# Mutations at the interface of a nanobody and a DUF1871 protein

The target was a DUF1871 domain-containing protein from *Sphingobacterium*.

Target sequence: MSNRQYNQISRLVKIINSWNLIPGASTHEFDTMANKILSHLQKGADLEKVQNIIASDLVAIYGFYNYEIDATVFAQEILDWWVLDENV

Starting nanobody, numbered sequentially rather than by an antibody scheme: QVQLVESGGGLVQPGGSLRLSCAASGFTFSAIAMNWVRQPPGKGLEWVSDISYDGSETTYADSVEGRFTIIRDNDKKMVYLQMTSLKTEDTAVYYCARGGRRLARRLLGNPYYYEGQGTQVTVSS

Backbone model:
């Protein structure tokens, strides 16, 4: 893993963990979702794609109901970070 | 950094009404469902009601349906529980919590969930 990729996944994991979606969860709880999102961002994923990954994984893997979270808000935060990271 | 502060409890006669409030901070309130749980004297926590992140969907425990209404104000980061037709069995400490039914289920069995200090509701003649 390059230093750039290590920094990117570390920052993305920190963003996701800051949401505190599952109080008391391990800081590694969302690592699989984070890696999936990063892979798609590197391939040019837009807001809708990131939103769908978050919503799908939270429902299918973590057992949330769709009415529990607004995945668009979270996806936008990730894209705001991604755009700044690519320009720096 | 997450903080939930309940208020509005008190002593009320059977058939009376109360409105509980929950002030939220330290998280993206408008993106997450909220719920109320309660702890009757000498008993464990029980789930009361939840509300979707946008307020469009609500659910209630059978014991309170038709008497309690959960409301949220995303601009003020507040959750409310409007209680009417109160019964002595509604006597409990009431807590608000983040998440819907699934997180409430985890809260009931997991000591790591932080709830605020709660607010006491006492229904007595």
């Amino acid at each position: 893993m390059s230093n750039r990729q290590y920094n990117q996944i570390s920052r993305l994991v920190k963003i996701i963990n800051s949401w505190n979606l599952i109080p008391g969860a391990s800081t590694h709880e969302f690592d699989t979702m984070a890696n999936k999102i990063l892979s798609h961002l590197q391939k040019g994923a837009d807001l809708e794609k990131v939103q769908n990954i978050i919503a799908s994984d939270l429902v299918a893997i973590y057992g949330f109901y769709n009415y529990e979270i607004d995945a668009t808000v979270f996806a936008q935060e990730i894209l705001d970070w991604w755009v700044l990271d690519e320009n720096v | 950094q997450v903080q939930l502060v309940e208020s509005g409890g008190g002593l009320v006669q059977p058939g009376g009404s109360l409105r509980l409030s929950c002030a939220a901070s330290g998280f993206t309130f408008s993106a997450i469902a909220m719920n109320w749980v309660r702890q009757p004297p000498g008993k464990g926590l029980e789930w009361v009601s939840d509300i979707s992140y946008d307020g469009s969907e609500t659910t209630y425990a059978d014991s309170v349906e038709g008497r309690f209404t959960i409301i949220r104000d995303n601009d003020k980061k507040m959750v409310y529980l409007q209680m009417t037709s109160l019964k002595t069995e509604d006597t409990a400490v009431y807590y608000c919590a983040r998440g819907g039914r699934r997180l409430a289920r985890r809260l009931l069995g997991n000591p790591y969930y932080y709830e605020g200090q709660g607010t006491q509701v006492t229904v007595s003649s």

All structures were computer models, and the effects on binding were predicted from them, not measured.

## CDR3 and CDR1 around target F64, E68 and F74

The first variant carried R102M in the binder's third complementarity-determining region (CDR3). The starting design could not be placed reliably on the target, so R102 had no assignable contacts. The variant came out ahead in the prediction and became the parent sequence. M102 rested against target F64, and its backbone formed a hydrogen bond to target E68. A flexible, nonpolar methionine probably suited the phenyl ring better than a charged arginine did.

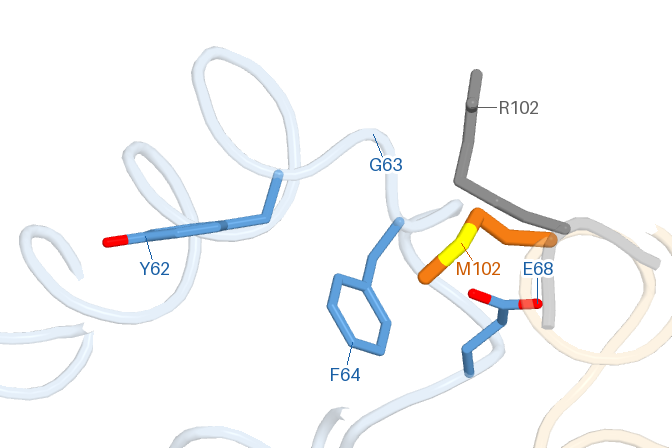
R102M near target Y62, G63, F64 and E68, with the old side chain in gray, the new one in orange and target residues in blue. Dashes in these pictures mark polar contacts in a single prediction; the text follows the consensus of the predictions, so the two can differ.

I32F enlarged a CDR1 residue that lay against F74, on a target helix. The mutation was expected to hurt considerably and was not kept. The model no longer settled on a binding position, leaving no new contacts to examine. In this sequence, the loop may have had difficulty accommodating the larger, rigid ring.

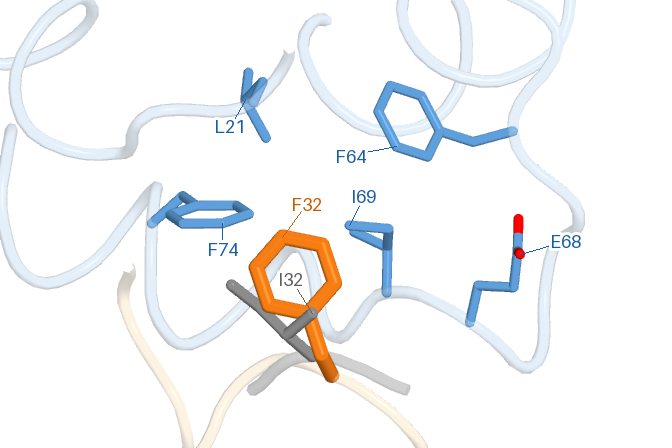
I32F with target L21, F64, E68, I69 and F74.

A33Y and G100M were tested together. Binder A33 touched target Y67 and E68 and shared a backbone-to-backbone hydrogen bond with E68, which also bonded to the backbone of binder G100. The variant came out far behind in the prediction and had no dependable placement. Small residues probably let both loops approach E68 closely, although either enlargement could have caused the loss.

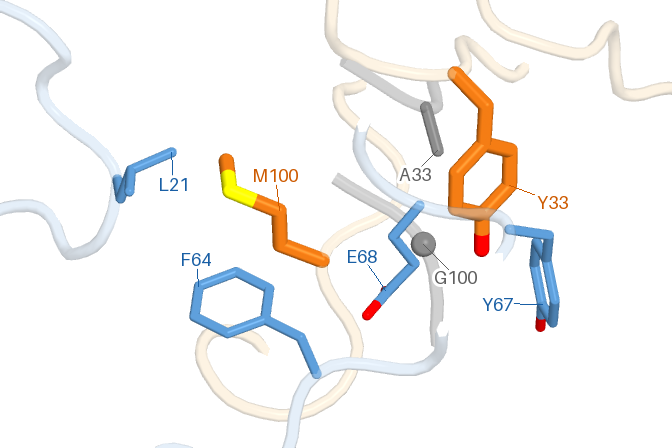
A33Y and G100M with target L21, F64, Y67 and E68.

I32F was then combined with Y112D in CDR3. In the parent sequence, I32 contacted target F74, while Y112 had no consistent partner on the target. The pair was expected to help, and both mutations were carried forward. F32 reached target L21 and I69 as well as F74, and binder R106 gained a contact with target I22.

The ring appeared to cover this hydrophobic patch more fully than isoleucine had. Yet I32F alone had fared badly, so its fit evidently depended on Y112D. D112 made no lasting contact with the target, and the interface did not explain this dependence. An effect on the shape or charge of CDR3 was one possibility.

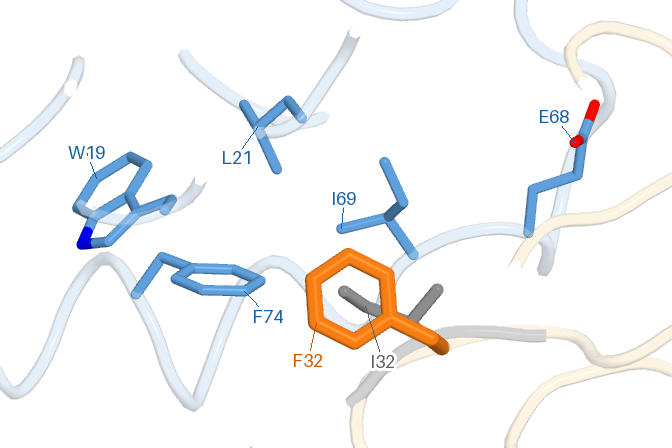
I32F among target W19, L21, E68, I69 and F74.

## The target loops at G63–D70 and N20–G24

Y53D altered a CDR2 tyrosine that lay across target Y67, I69 and D70, its backbone hydrogen-bonded to that of Y67. The variant came out far behind the parent sequence in the prediction, and no credible complex emerged. Aspartate removed a broad aromatic surface and would have put a negative charge near target E68 and D70; either effect could have unsettled the site.

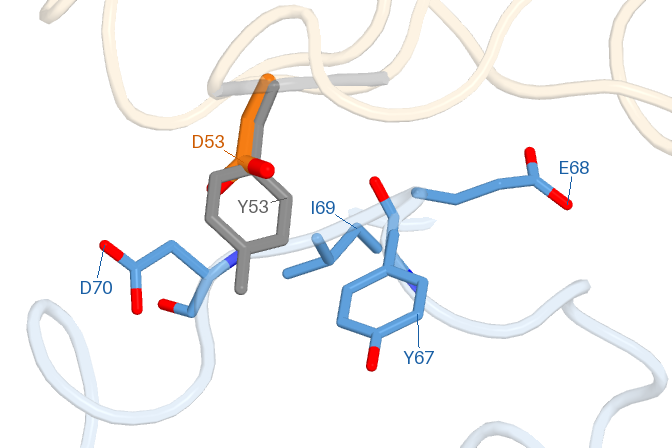
Y53D, superimposed on the parent's pose, with target Y67, E68, I69 and D70.

M102E replaced the binder methionine, which now contacted target G63 and F64. It was expected to hurt and was dropped. E102 lay against target Y65 instead, and the contacts of binder R101, L103 and R106 with target Y65, P23 and I22, respectively, disappeared. A carboxylate is costly to strip of water, and its poor match to an aromatic surface near target E68 may have displaced the neighbouring part of CDR3.

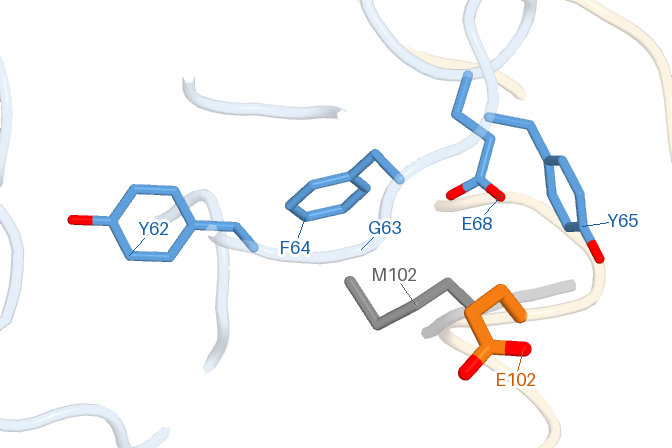
M102E with target Y62, G63, F64, Y65 and E68.

Farther along CDR3, Y113E changed a residue that touched target P23. This variant came out behind in the prediction. E113 had no persistent target contact, although binder A33 gained packing against target Y67 and the backbone of binder R101 formed a hydrogen bond to it. Aromatic rings often stack well on proline, and the gains apparently did not compensate for losing that pairing.

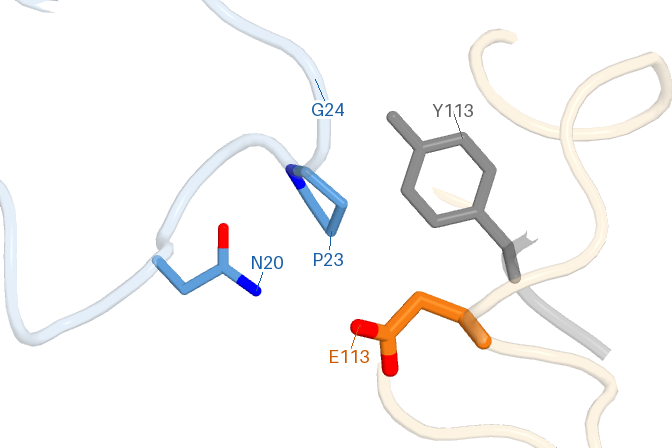
Y113E near target N20, P23 and G24.

The next variant combined S30T and Y53V. Binder S30 only grazed target D70, whereas Y53 engaged target Y67, I69 and D70. The combination was expected to hurt greatly, and the binder's position became uncertain. Valine was probably too short to cover the surface that tyrosine had occupied, but a contribution from S30T could not be excluded.

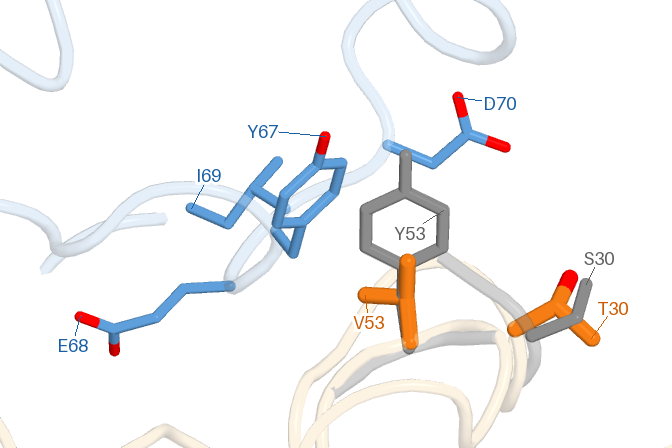
Y53V and S30T, overlaid on the parent's pose, with target Y67, E68, I69 and D70.

F32L and S52R changed CDR1 and CDR2 at once. Binder F32 sat against target L21, I69 and F74, and S52 against target Y67. The pair came out far behind in the prediction, with no well-defined binding mode. Leucine may have filled the hydrophobic patch less well, or the long arginine may have crowded Y67; the variant did not separate these effects.

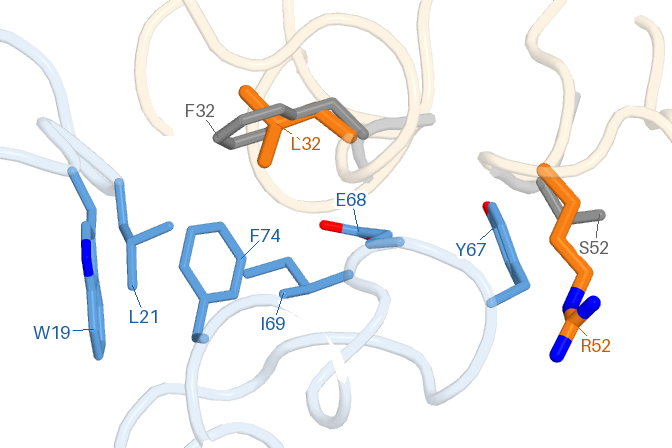
F32L and S52R with target W19, L21, Y67, E68, I69 and F74.

L107I exchanged a CDR3 leucine that contacted target P23 for its isomer. The mutation was expected to hurt and was not retained. I107 held no steady contact with the target, and binder R101 lost its packing on target Y65, although binder Y113 gained a contact with target G24. Since both isomers are hydrophobic, shape was the likely cause: isoleucine branches nearer the backbone and may have presented less surface to the proline.

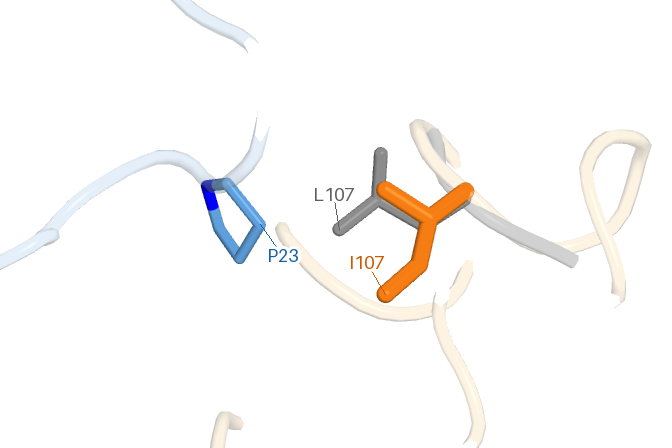
L107I beside target P23.

R101S shortened a CDR3 side chain that rested on target Y65. In the prediction, it came out behind the parent sequence. S101 hydrogen-bonded to target Y67 through both its backbone and its side chain, and binder A33 also gained a contact with Y67. Such bonds partly replace bonds to water, so they may have been worth less than the long arginine lying against the Y65 ring. Removing a positive charge near target E68 could also have mattered.

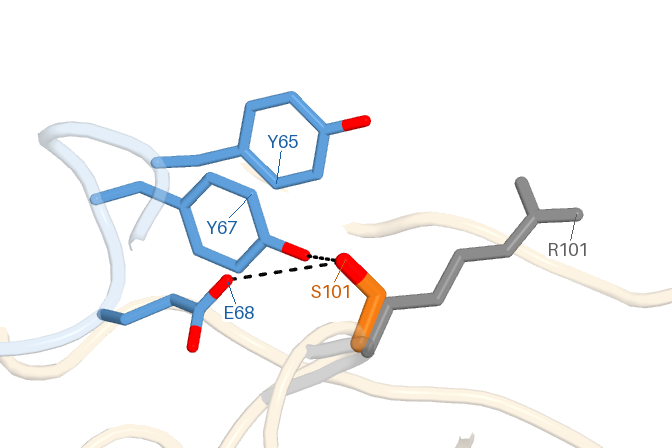
R101S with target Y65, Y67 and E68.

## CDR1 and CDR2 along target Y67–F74

A31R altered a CDR1 alanine that touched V73 and F74 on the target helix and made a backbone-to-backbone hydrogen bond with target D70. The mutation was expected to hurt severely, and the model gave no trustworthy arrangement of the two proteins. With the backbones so close, there was probably room for a methyl group but not for a long, charged side chain.

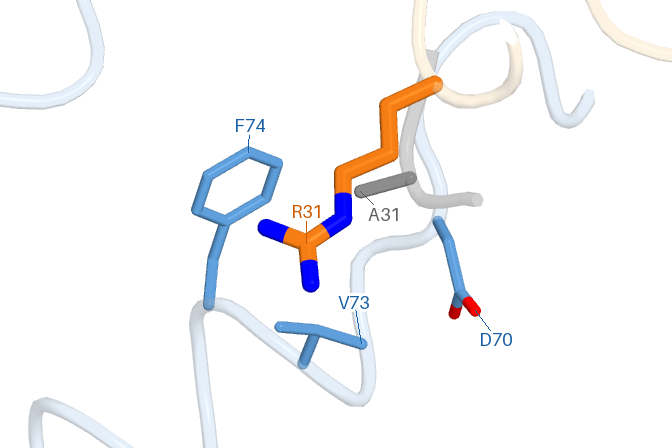
A31R with target D70, V73 and F74.

Y53I put a branched aliphatic residue in place of the binder tyrosine spanning target Y67, I69 and D70. It came out far behind in the prediction and could not be positioned with confidence. Because isoleucine added no charge, repulsion was not needed to explain the earlier losses at this position. The common factor was removal of the tyrosine ring, which may have steadied the backbone pairing with Y67.

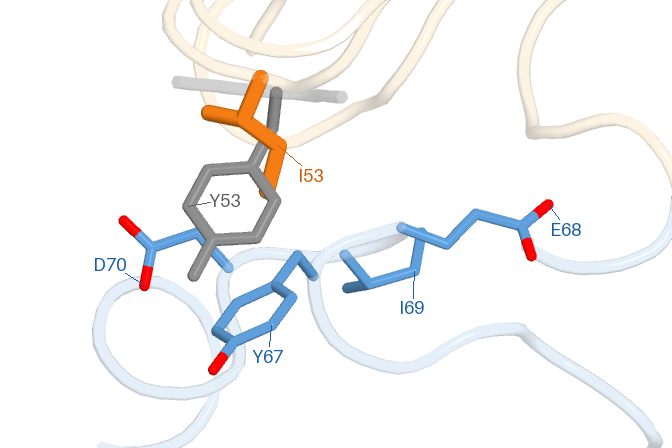
Y53I with target Y67, E68, I69 and D70.

A31W and Y53L were introduced together, changing the binder residues whose backbones paired with target D70 and Y67, respectively. The variant was expected to hurt substantially and yielded no reliable complex. The result was consistent with crowding by tryptophan at the target helix, with leucine being a poor substitute for a flat ring, or with both.

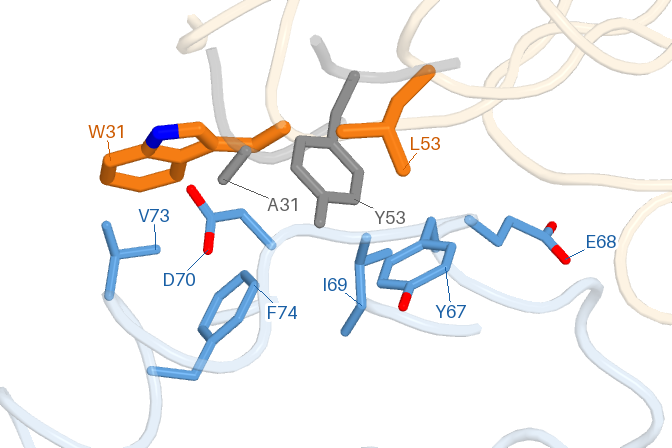
A31W and Y53L with target Y67, E68, I69, D70, V73 and F74.

S30H changed a CDR1 serine at the rim of the interface, in marginal contact with target D70. The variant came out ahead in the prediction and became the new parent sequence. H30 brushed target V73 instead, a contact too slight to account clearly for the gain. The rim presumably had space for a larger side chain that neighbouring binder position 31 lacked.

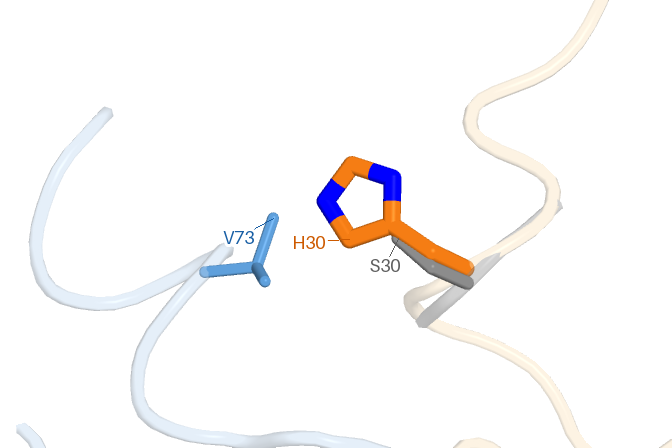
S30H beside target V73.

## CDR2 and CDR3 around target Y67 and P23

Y53D was paired with M102Q. Binder Y53 still contacted target Y67, I69 and D70, and M102 now covered target G63, F64 and Y65. The variant came out far behind in the prediction, with its binding position unresolved. Y53D alone had caused a large loss in the previous parent and could have sufficed here, so little could be concluded about the more polar glutamine.

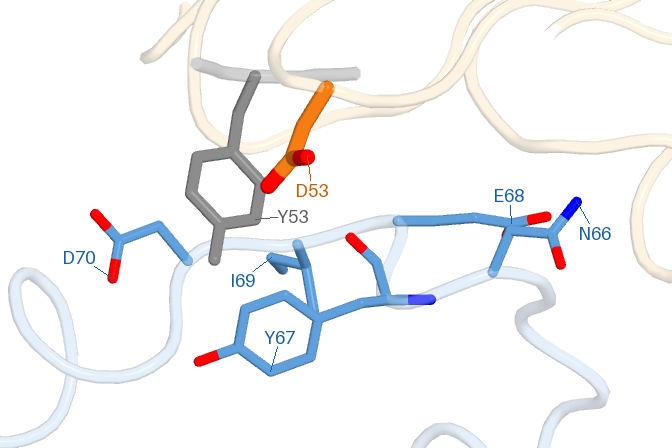
Y53D with target N66, Y67, E68, I69 and D70.

G100H and L103D both fell within CDR3. The backbone of binder G100 was hydrogen-bonded to target E68, and L103 lay against target I22 and P23. Together they were expected to hurt markedly, and no convincing interface remained. Histidine may have obstructed the close approach that glycine allowed, while aspartate would have faced nonpolar side chains that offered nothing to its charge. Neither mutation was tested alone.

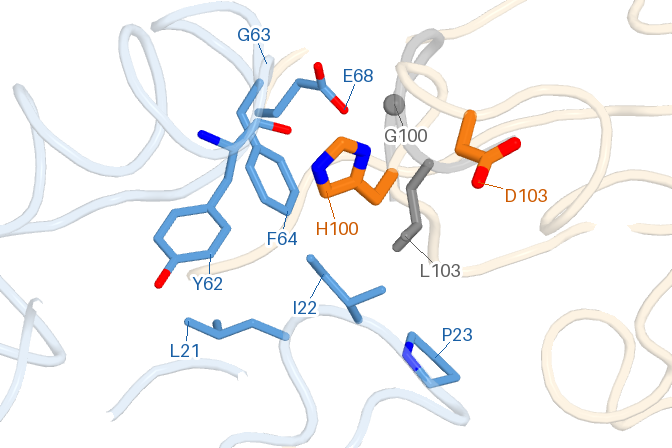
L103D and G100H, laid over the parent's pose, with target L21, I22, P23, Y62, G63, F64 and E68.

S52M lengthened the CDR2 residue next to target Y67. It came out far behind in the prediction, and the binder lost its defined placement. As in the variant containing S52R, a long side chain probably could not fit beside the target ring. This time the loss could be assigned to position 52 alone.

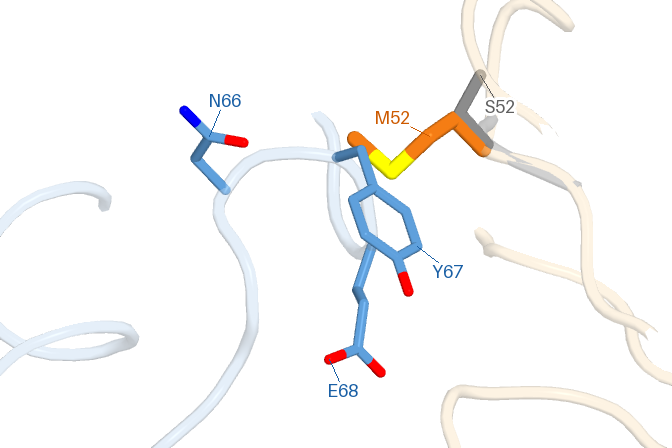
S52M, superimposed on the parent's pose, with target N66, Y67 and E68.

L107A trimmed the binder leucine that touched target P23. It was expected to hurt and was not adopted. A107 made no sustained contact with the target. Elsewhere, binder A33 gained packing on target Y67, the backbone of binder R101 bonded to that tyrosine, and binder R98 formed a hydrogen bond to the backbone of target W19. As with L107I, gains elsewhere seemed not to offset the loss of leucine's fit against the proline.

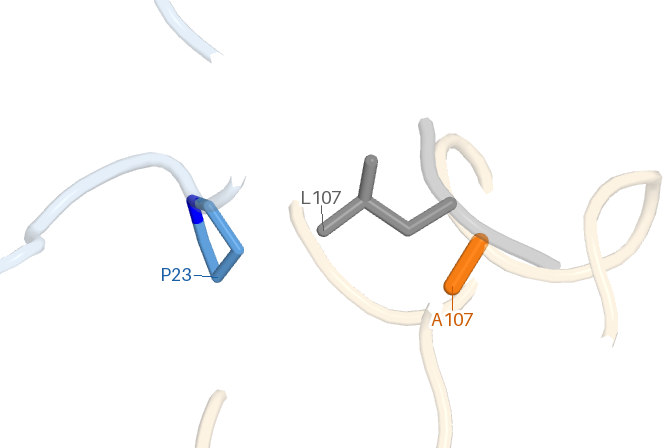
L107A beside target P23.

## The interface as a whole

The best design carried S30H, I32F, R102M and Y112D. It came out far ahead of the starting nanobody in the prediction, although confidence in its modelled interface was only moderate.

Final sequence: QVQLVESGGGLVQPGGSLRLSCAASGFTFHAFAMNWVRQPPGKGLEWVSDISYDGSETTYADSVEGRFTIIRDNDKKMVYLQMTSLKTEDTAVYYCARGGRMLARRLLGNPDYYEGQGTQVTVSS

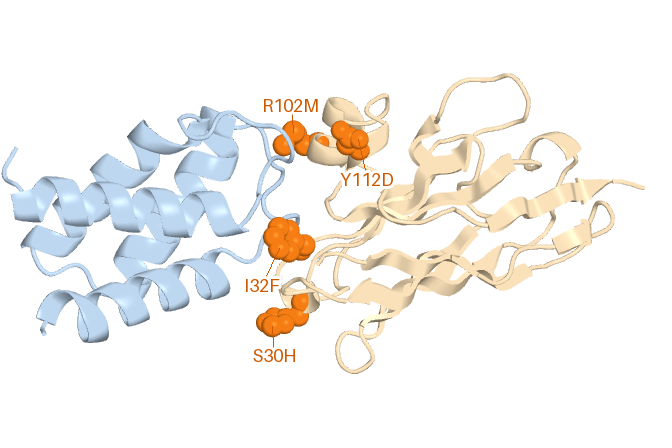
The final complex, with the target in pale blue, the binder in pale orange and the side chains that differ from the start as orange spheres.

The predictions favored a binder that ran close along the target's Y67–D70 loop. The backbones of binder A31, A33 and Y53 paired with those of target D70, E68 and Y67, respectively, and the backbone of binder G100 also bonded to E68. Target Y67 was further surrounded by binder D50, S52 and E57, with D50 supplying a hydrogen bond. This arrangement favored tyrosine at binder position 53, where every variant with a replacement fell far behind, and small residues at 31 and 52. Small residues probably suited 33 and 100 too, though those positions were changed only in pairs.

Around this core, the predictions favored hydrophobic binder side chains of matching shape: methionine at 102 against target G63–Y65, and phenylalanine at 32 against target L21 and F74, the latter only in company with Y112D. On the target's other loop, binder L103 covered I22 and P23, binder R106 touched I22, and binder R98 bonded to the backbone of N20. Leucine was preferred at binder position 107, against target P23. Binder R101 and Y113 also outperformed their replacements, although neither was among the final design's main contacts, and histidine was preferred to serine at position 30 on the rim.

The predictions disfavored added bulk where the backbones met, acidic residues facing the target's nonpolar patches, and giving up a well-fitted packing contact in exchange for extra hydrogen bonds.